# Editing a nanobody against a hemerythrin domain-containing protein

Target, a hemerythrin domain-containing protein from Aquisalimonas lutea: MNTTTLDRLRRDHRNLERLLSLLEEQLDVLERGMTPDFTGMASVVDCLTNDPARYHHPLEDLLLARLERRHPPSAEAIGHRRYQQERLAARGRVLLDRLRDVSAGQLVSRAQLLELGAAYCRAYRTHLRYEEAAVFPQLSAHLTPGDWLEQVTRFHWRRDTPTPAPPEQPPVVPSRFPTDRHAAAAADDGHCPLCAAS

Starting nanobody, numbered sequentially along the chain: QVQLVESGGGLVQAGGSLRLSCAASGFTGSIVTMHWYRQAPGKEREWVAAIFARSGNTHYADSVKGRFTISRDNAKNTVYLQMNSLKPEDTAVYYCNVFINEDDDDLAEYWGQGTQVTVSA

The two are predicted to dock like this:
């Protein structure tokens, strides 16, 4: 069993949760009738929707493909995960479009933004929990140490072919909102301004 | 107001058996998966078993495979854990965990409060 790889996947989830918290803070500003940072919200939603597909999902997908071969009944959990991801991507695009519309000066219902944002954050947090509750334990139960090593090696081989290596340090979400209380290491790896170490 | 009520915990000698129950109520929509977790003192919570409500497919941690059986009664919205051949290392608080597709097709996660299982040598 390779606990280091699973710890990396859990760490990616914690960083996604930090991004969700930033978005929720701005939704709270909006709910109180004040003006949030709509451009910052759009940047966070863009990261949440698009960045995992580059750095988090490819490793998961390799592991899950091996899991399904080792333990075919796991296909059910993997299928539910895929459905959730498709729904999150669709919700993220809708929310991002509305946030960009507001930033461009268009009238968008405050109530609609609050509902879309809250539903997106809730669905996202539950999806991360579903992976940790229904999927990751099956990886631990059914993959051999050789399976873990092989898939991690394949993941890095794919990334070395014209794609930059992932950041070394744990992801640290920089504050792009007025509520910054402490300096956080800036996430500036060139992929997402808020997800540098992912 | 979703409620998960665990029952069936207690004290048992090694080699004995217990049956845990978790009844889910107060929800709309449908249960997707039901799980048992456990947490021993000073250790992290660990997954024990899962059952998918529609298919009935089951999954087990290696440490309990062959000794524990997860099952469900969909009419009662209840999941069970039959624990046989209990060992002192099975001593833990056992938690029920469920994922429910609510009416808007949004997935929601719920936890029970836990039930203590103590296995004496």
């Amino acid at each position: 069993m390779n606990t280091t790889t699973l710890d990396r996947l859990r760490r990616d989830h914690r960083n996604l949760e930090r991004l969700l918290s930033l978005l929720e803070e701005q939704l709270d500003v909006l709910e109180r009738g004040m003006t949030p940072d709509f451009t910052g919200m759009a940047s966070v939603v863009d990261c949440l929707t698009n960045d995992p597909a580059r750095y988090h999902h490819p490793l998961e997908d390799l592991l899950l493909a091996r899991l399904e071969r080792r333990h075919p009944p796991s296909a059910e959990a993997i299928g539910h995960r895929r459905y959730q991801q498709e729904r999150l991507a669709a919700r993220g695009r809708v929310l991002l479009d509305r946030l960009r519309d507001v930033s461009a000066g268009q009238l968008v219902s405050r109530a609609q933004l609050l509902e879309l944002g809250a539903a997106y954050c809730r669905a996202y947090r539950t999806h991360l929990r579903y992976e940790e509750a229904a999927v990751f334990p099956q990886l631990s139960a059914h993959l051999t140490p050789g399976d873990w090593l092989e898939q991690v090696t394949r993941f890095h081989w794919r990334r070395d072919t014209p794609t930059p290596a992932p950041p070394e340090q744990p992801p640290v979400v920089p504050s792009r909102f007025p509520t910054d209380r402490h300096a956080a290491a800036a996430a500036d790896d060139g992929h997402c301004p808020l997800c540098a170490a992912s | 107001q979703v409620q998960l009520v665990e029952s069936g915990g207690g004290l048992v000698q090694a080699g004995g058996s217990l049956r845990l129950s978790c009844a889910a109520s107060g929800f709309t929509g449908s249960i997707v998966t039901m799980h048992w977790y456990r947490q021993a003192p000073g250790k992290e919570r660990e997954w024990v078993a899962a059952i998918f409500a529609r298919s009935g497919n089951t999954h087990y941690a290696d440490s309990v495979k062959g000794r524990f059986t997860i099952s469900r009664d969909n009419a009662k919205n209840t999941v069970y854990l039959q624990m046989n051949s209990l060992k002192p290392e099975d001593t833990a608080v056992y938690y029920c965990n469920v994922f429910i597709n609510e009416d808007d097709d949004d997935l929601a996660e719920y936890w029970g409060q836990g039930t203590q299982v103590t296995v004496s040598a």

All structures and outcomes here are computed predictions, untested by experiment.

## 1. A108Y

Binder A108, in CDR3, only grazes target T126. If A108Y were made, would predicted binding suffer?

Result: No, it is predicted to improve, and this design becomes the current lead. Y108 lies against target R122, and the backbone of binder L107 gains a hydrogen bond to that arginine. The ring probably supplies a surface that alanine is too small to offer, steadying the loop.

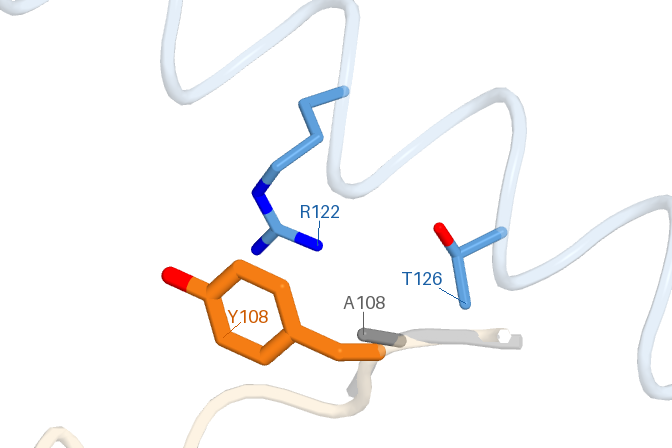
A108Y beside target R122 and T126, with the old side chain gray, the new one orange and target residues blue. Dashes in these pictures mark polar contacts in a single prediction; the text follows the consensus of the predictions, so the two can differ.

## 2. S55T + N97Q

Binder S55, in CDR2, hydrogen-bonds to target E76, while N97, in CDR3, brushes target R129. What does S55T + N97Q do to predicted affinity?

Result: It lowers it, so the current lead stays. T55 keeps the hydrogen bond and rests against E76, while Q97 finds no lasting partner. These small contact changes do not explain the loss.

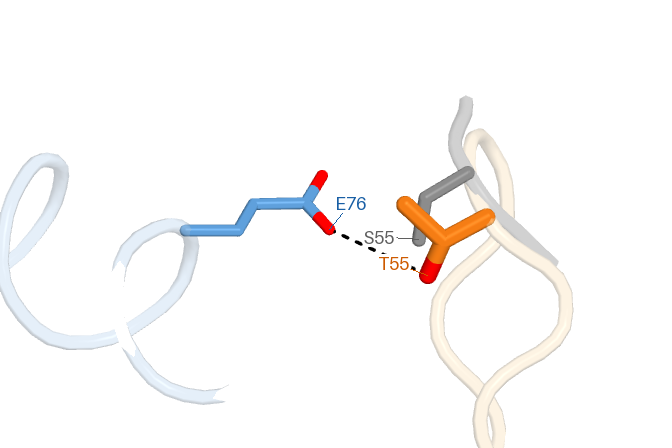
S55T beside target E76.

## 3. F99W

Binder F99, in CDR3, nestles among target T126, R129, Y130 and A133. Is F99W bad news for predicted binding?

Result: Yes, very bad news. The variant has no reliably modelled placement on the target and is dropped. The site seems to fit phenylalanine closely, perhaps leaving no room for tryptophan's larger ring system.

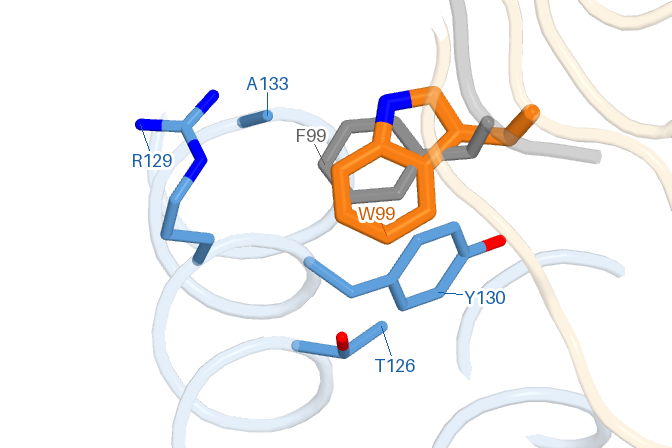
F99W with target T126, R129, Y130 and A133.

## 4. N57D + D105G

Binder N57, in CDR2, hydrogen-bonds to target E76. Binder D105, in CDR3, touches and hydrogen-bonds to target Y83. Would predicted binding suffer under N57D + D105G?

Result: No, it is expected to improve, and both edits enter the current lead. D57 hydrogen-bonds to target H71 and sits against H71 and P73, while the G105 backbone bonds to target R87. Binder V32 gains contact with target Y130, binder F52 reaches target Q138, and the binder R54 backbone bonds to E76. Binder H59 loses its hydrogen bond to Q138.

Aspartate may favor the histidine over the like-charged E76, and glycine may let CDR3 settle closer. Neither edit can be credited alone.

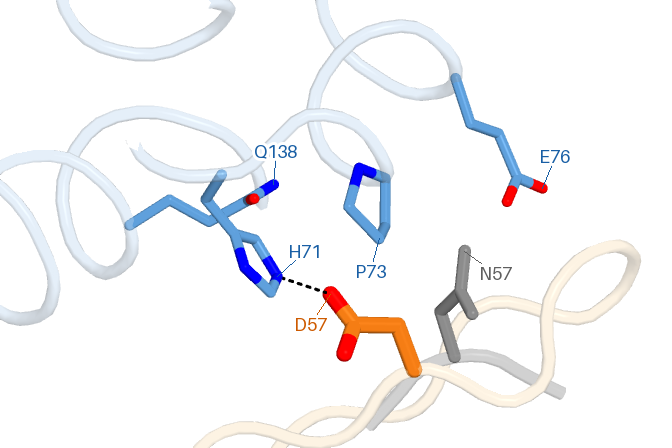
N57D with target H71, P73, E76 and Q138.

## 5. V32M + D57N

Binder V32, in CDR1, touches target H80 and Y130, and binder D57 engages target H71 and P73. How does V32M + D57N affect predicted affinity?

Result: It lowers it, and neither edit is kept. M32 touches the same residues as valine, but N57 turns back to target E76. The backbone bonds from binder R54 and S55 to E76 disappear, as does binder F52's contact with target Q138. This suggests that aspartate helps position CDR2, though the longer methionine could also contribute to the loss.

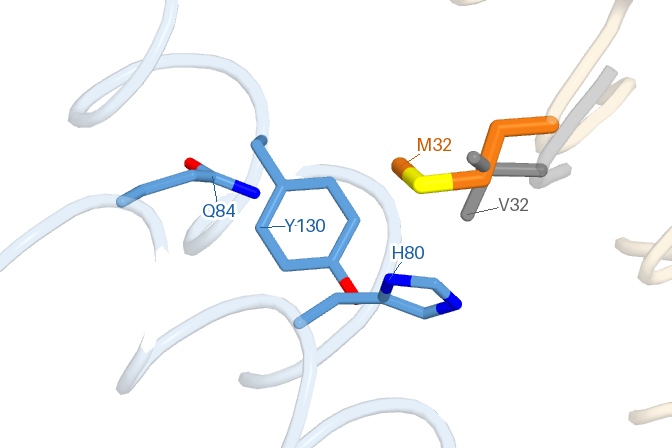
V32M with target H80, Q84 and Y130.

## 6. R54K

Binder R54, in CDR2, hydrogen-bonds to target E76 through its backbone. Is R54K bad news for predicted binding?

Result: No, it is neither good nor bad, and the current lead keeps arginine. K54 makes the same bond. The swap probably matters little because it preserves both the backbone contact and the positive charge.

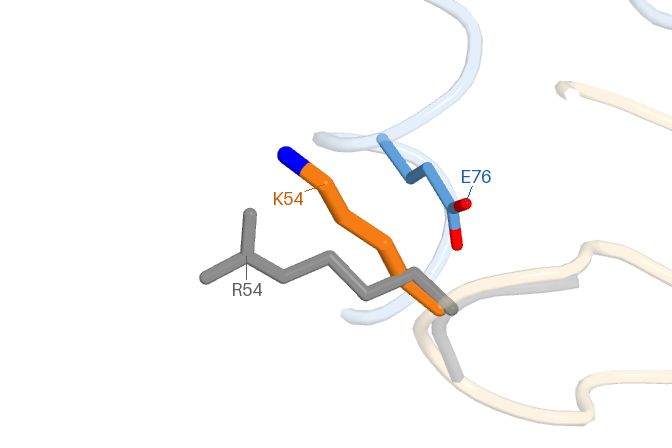
R54K beside target E76.

## 7. F99P + E109D

Binder F99 contacts target T126, R129, Y130 and A133. Binder E109, also in CDR3, lies along R129 and forms a salt bridge with it. If both F99P and E109D were made, would predicted binding suffer?

Result: Yes, severely, so the current lead stands. The nanobody is modelled in a different pose, with P99 touching target R154 and D109 forming a salt bridge to it. Proline removes the aromatic ring and constrains the backbone, which plausibly undoes the original fit, although the shorter acid may share the blame.

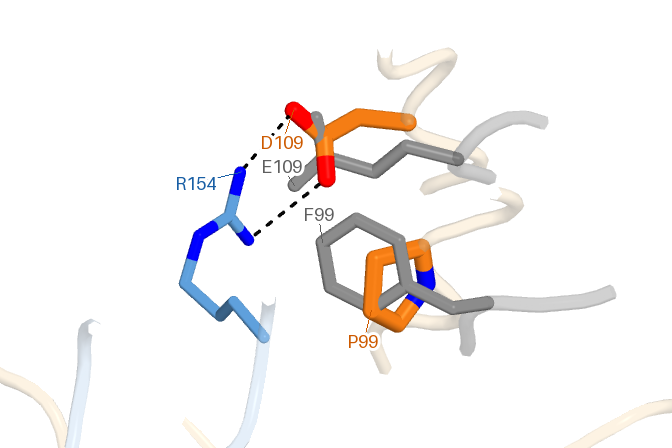
F99P + E109D near target R154, with the old binder laid onto the new pose.

## 8. L107G + E109N

Binder L107, in CDR3, rests among target Q84, T126 and Y130, and its backbone bonds to target R122. Binder E109 pairs with target R129. What happens to predicted affinity with L107G + E109N?

Result: It falls sharply. No trustworthy pose emerges, and the design is set aside. Glycine removes a hydrophobic anchor and asparagine removes a charge, so either or both could loosen CDR3.

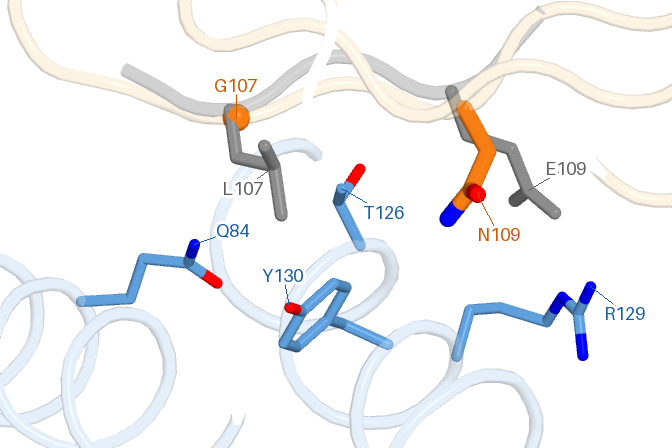
L107G + E109N laid onto the current lead's pose, with target Q84, T126, R129 and Y130.

## 9. T33I + E109I

Binder T33, in CDR1, skims target Y130 and A134, while binder E109 makes its salt bridge to target R129. Is T33I + E109I bad news for predicted binding?

Result: No, it is about even, and the current lead is unchanged. I33 meets A134, I109 lies against target T126 and R129, and the binder G105 backbone bonds to target Y83. Binder V32 loses contact with target Y130, F99 with target T126, and L107 with target Q84.

New hydrophobic contacts may offset the losses. The salt bridge thus appears dispensable, at least in this combination, making leucine's removal the stronger suspect in design 8.

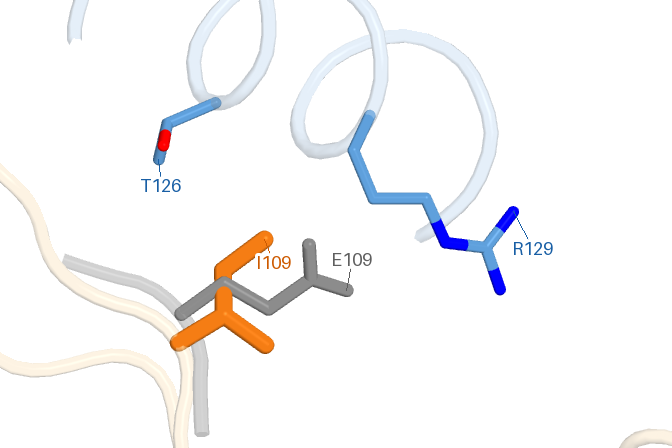
E109I with target T126 and R129.

## 10. F52Y + D106S

Binder F52, in CDR2, touches target E76, A77, A134 and Q138. Binder D106, in CDR3, forms salt bridges with target R87, R91 and R122. Would F52Y + D106S make predicted binding suffer?

Result: Yes, it is expected to weaken, and both edits are discarded. Y52 hydrogen-bonds to Q138 and the A134 backbone and touches both residues, but leaves E76 and A77. S106 has only a hydrogen bond to R87. Binder D57 loses target P73, binder F99 loses target A133, and the binder D104 backbone no longer bonds to R87.

Removing a negative charge from an arginine cluster is a likely cost, though tyrosine's effect cannot be separated from it.

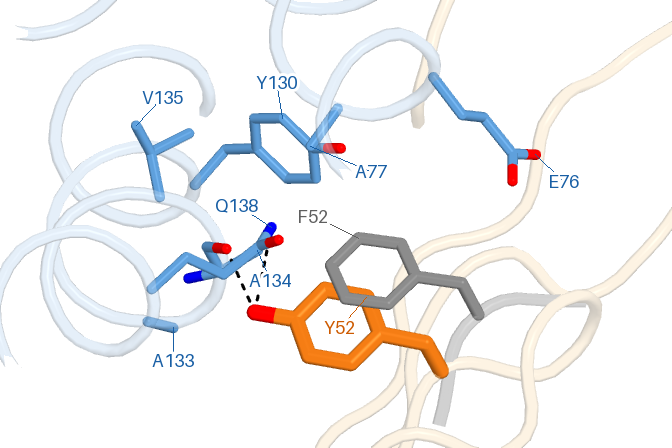
F52Y with target E76, A77, A134, Q138 and their neighbors.

## 11. D106Y + E109Y

Binder D106 pairs with target R87, R91 and R122, and binder E109 with target R129. What does D106Y + E109Y do to predicted affinity?

Result: It lowers it greatly. The nanobody cannot be placed with confidence, and the current lead remains. Bulky neutral rings replace acids facing a positive surface, probably costing both charge pairing and fit. Both designs that remove D106 fare worse, though neither changes it alone.

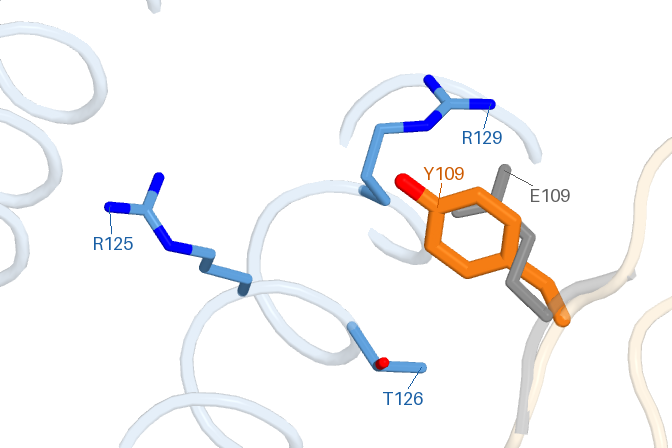
E109Y laid onto the current lead's pose, with target R125, T126 and R129.

## 12. V32R + G105L

Binder V32 sits against target H80 and Y130, and the binder G105 backbone bonds to target R87. Is V32R + G105L bad news for predicted binding?

Result: Yes, the predicted loss is large, with no dependable pose, and neither edit is kept. Arginine puts a long, charged chain where a compact nonpolar one sat, while leucine adds bulk and restricts the loop's backbone. Either could disrupt the fit.

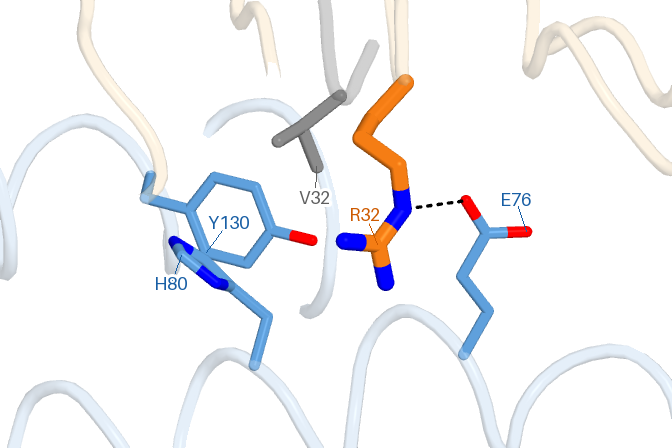
V32R with target E76, H80 and Y130.

## 13. T33V + F52S

Binder T33 has only glancing contact with target Y130 and A134, whereas binder F52 spans target E76, A77, A134 and Q138. If T33V + F52S were made, would predicted binding suffer?

Result: No, it is predicted to improve, and this becomes the current lead. V33 settles against Y130, S52 just brushes E76, and binder H35 gains a hydrogen bond to the backbone of target A133.

Valine trades threonine's hydroxyl for a methyl group, which should suit the neighboring aromatic ring. Shrinking residue 52 may let CDR1 approach more closely. The credit belongs to the pair, but the ring at 52 appears unnecessary despite its broad contact.

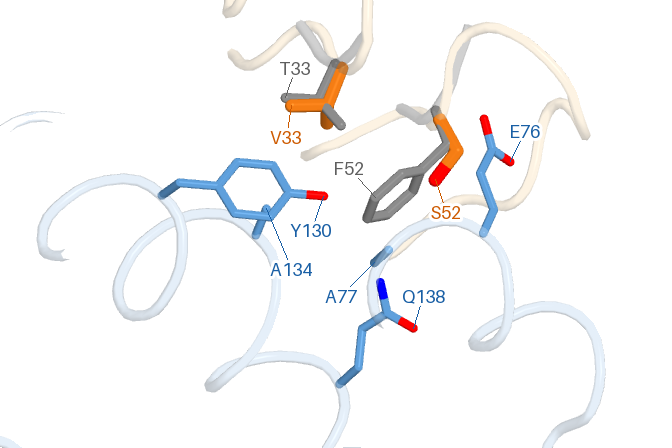
T33V + F52S with target E76, A77, Y130, A134 and Q138.

## 14. G105F + E109D

The binder G105 backbone now hydrogen-bonds to target Q84 and R87, and binder E109 still pairs with target R129. How does G105F + E109D change predicted affinity?

Result: It lowers it sharply, and the design is dropped. D109 keeps the contact and salt bridge with R129, but F105 leans on target Y83 and gives up glycine's backbone bonds. Binder H35 gains contact with target A134, binder Y37 reaches target A133, and binder S52 bonds to target E76. Meanwhile, binder R54 and S55 lose their backbone bonds to E76, and binder D57 no longer rests against target H71.

Bulk at 105 may shift the whole nanobody, in keeping with design 12, although a cost from E109D cannot be excluded.

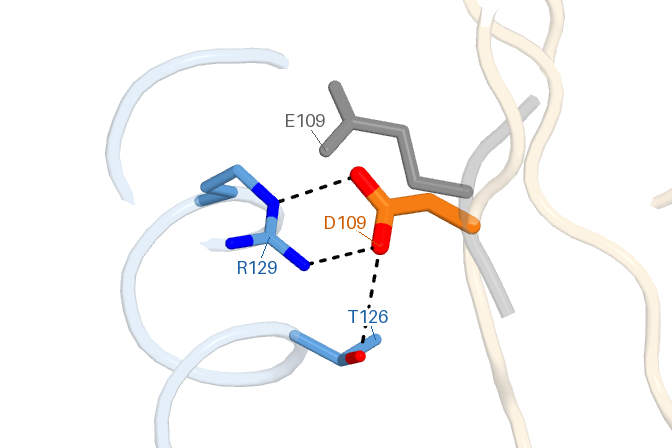
E109D with target T126 and R129.

## 15. L107A + Y108F

Binder L107 lies among target Q84, T126 and Y130, with its backbone bonded to target R122, which binder Y108 also touches. Is L107A + Y108F bad news for predicted binding?

Result: Yes, very much so. No credible pose is found, and the current lead is retained. Phenylalanine keeps the ring at 108, while alanine removes most of leucine's side chain. Together with design 8, this points to L107 as an anchor, though the lost tyrosine hydroxyl could also matter.

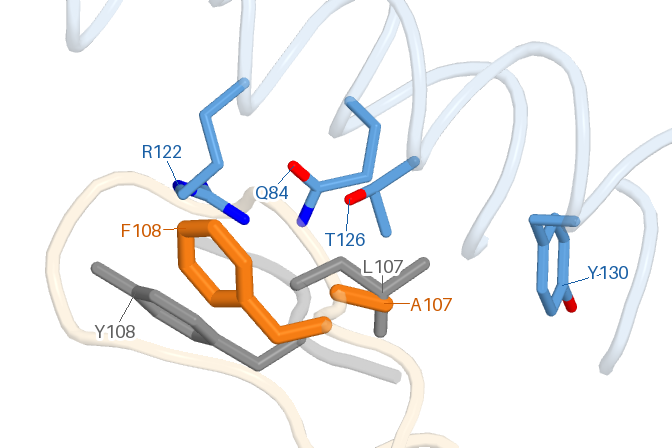
L107A + Y108F laid onto the current lead's pose, with target Q84, R122, T126 and Y130.

## The best design

Design 13 is the overall best, carrying T33V + F52S + N57D + D105G + A108Y. Its interface is confidently modelled, and it is predicted to bind far better than the starting nanobody.

Final sequence: QVQLVESGGGLVQAGGSLRLSCAASGFTGSIVVMHWYRQAPGKEREWVAAISARSGDTHYADSVKGRFTISRDNAKNTVYLQMNSLKPEDTAVYYCNVFINEDDGDLYEYWGQGTQVTVSA

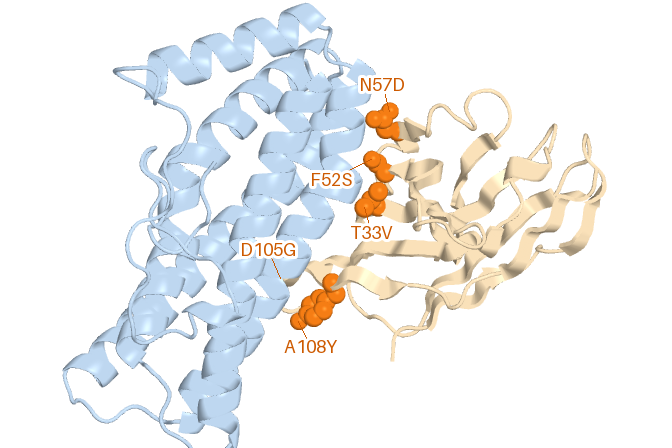
The whole final complex, with the target pale blue, the binder pale orange and side chains that differ from the start as orange spheres.

## What does this target want from a binder?

The predictions favor closely fitting nonpolar side chains around target Y130: phenylalanine at binder position 99, leucine at 107, and valines at 32 and 33. Binder H35 and the framework residue W47 extend this contact to target A133 and P137, respectively.

Along the target's arginines, they favor aspartate at binder 106 for R87, R91 and R122, glycine at 105 to bring the backbone close, and tyrosine at 108 against R122. Binder 109 meets target R129 with glutamate, though isoleucine is tolerated alongside T33I. In CDR2, they favor aspartate at 57 for target H71, backbone bonds from 54 and 55 to target E76, and a small serine at 52 when paired with V33.

They disfavor tryptophan at binder 99, and designs that put proline there, shrink 107, add bulk at 105, lengthen 32 or remove the charge at 106. Apart from F99W, those warnings come from paired edits, so the part each edit plays remains an inference.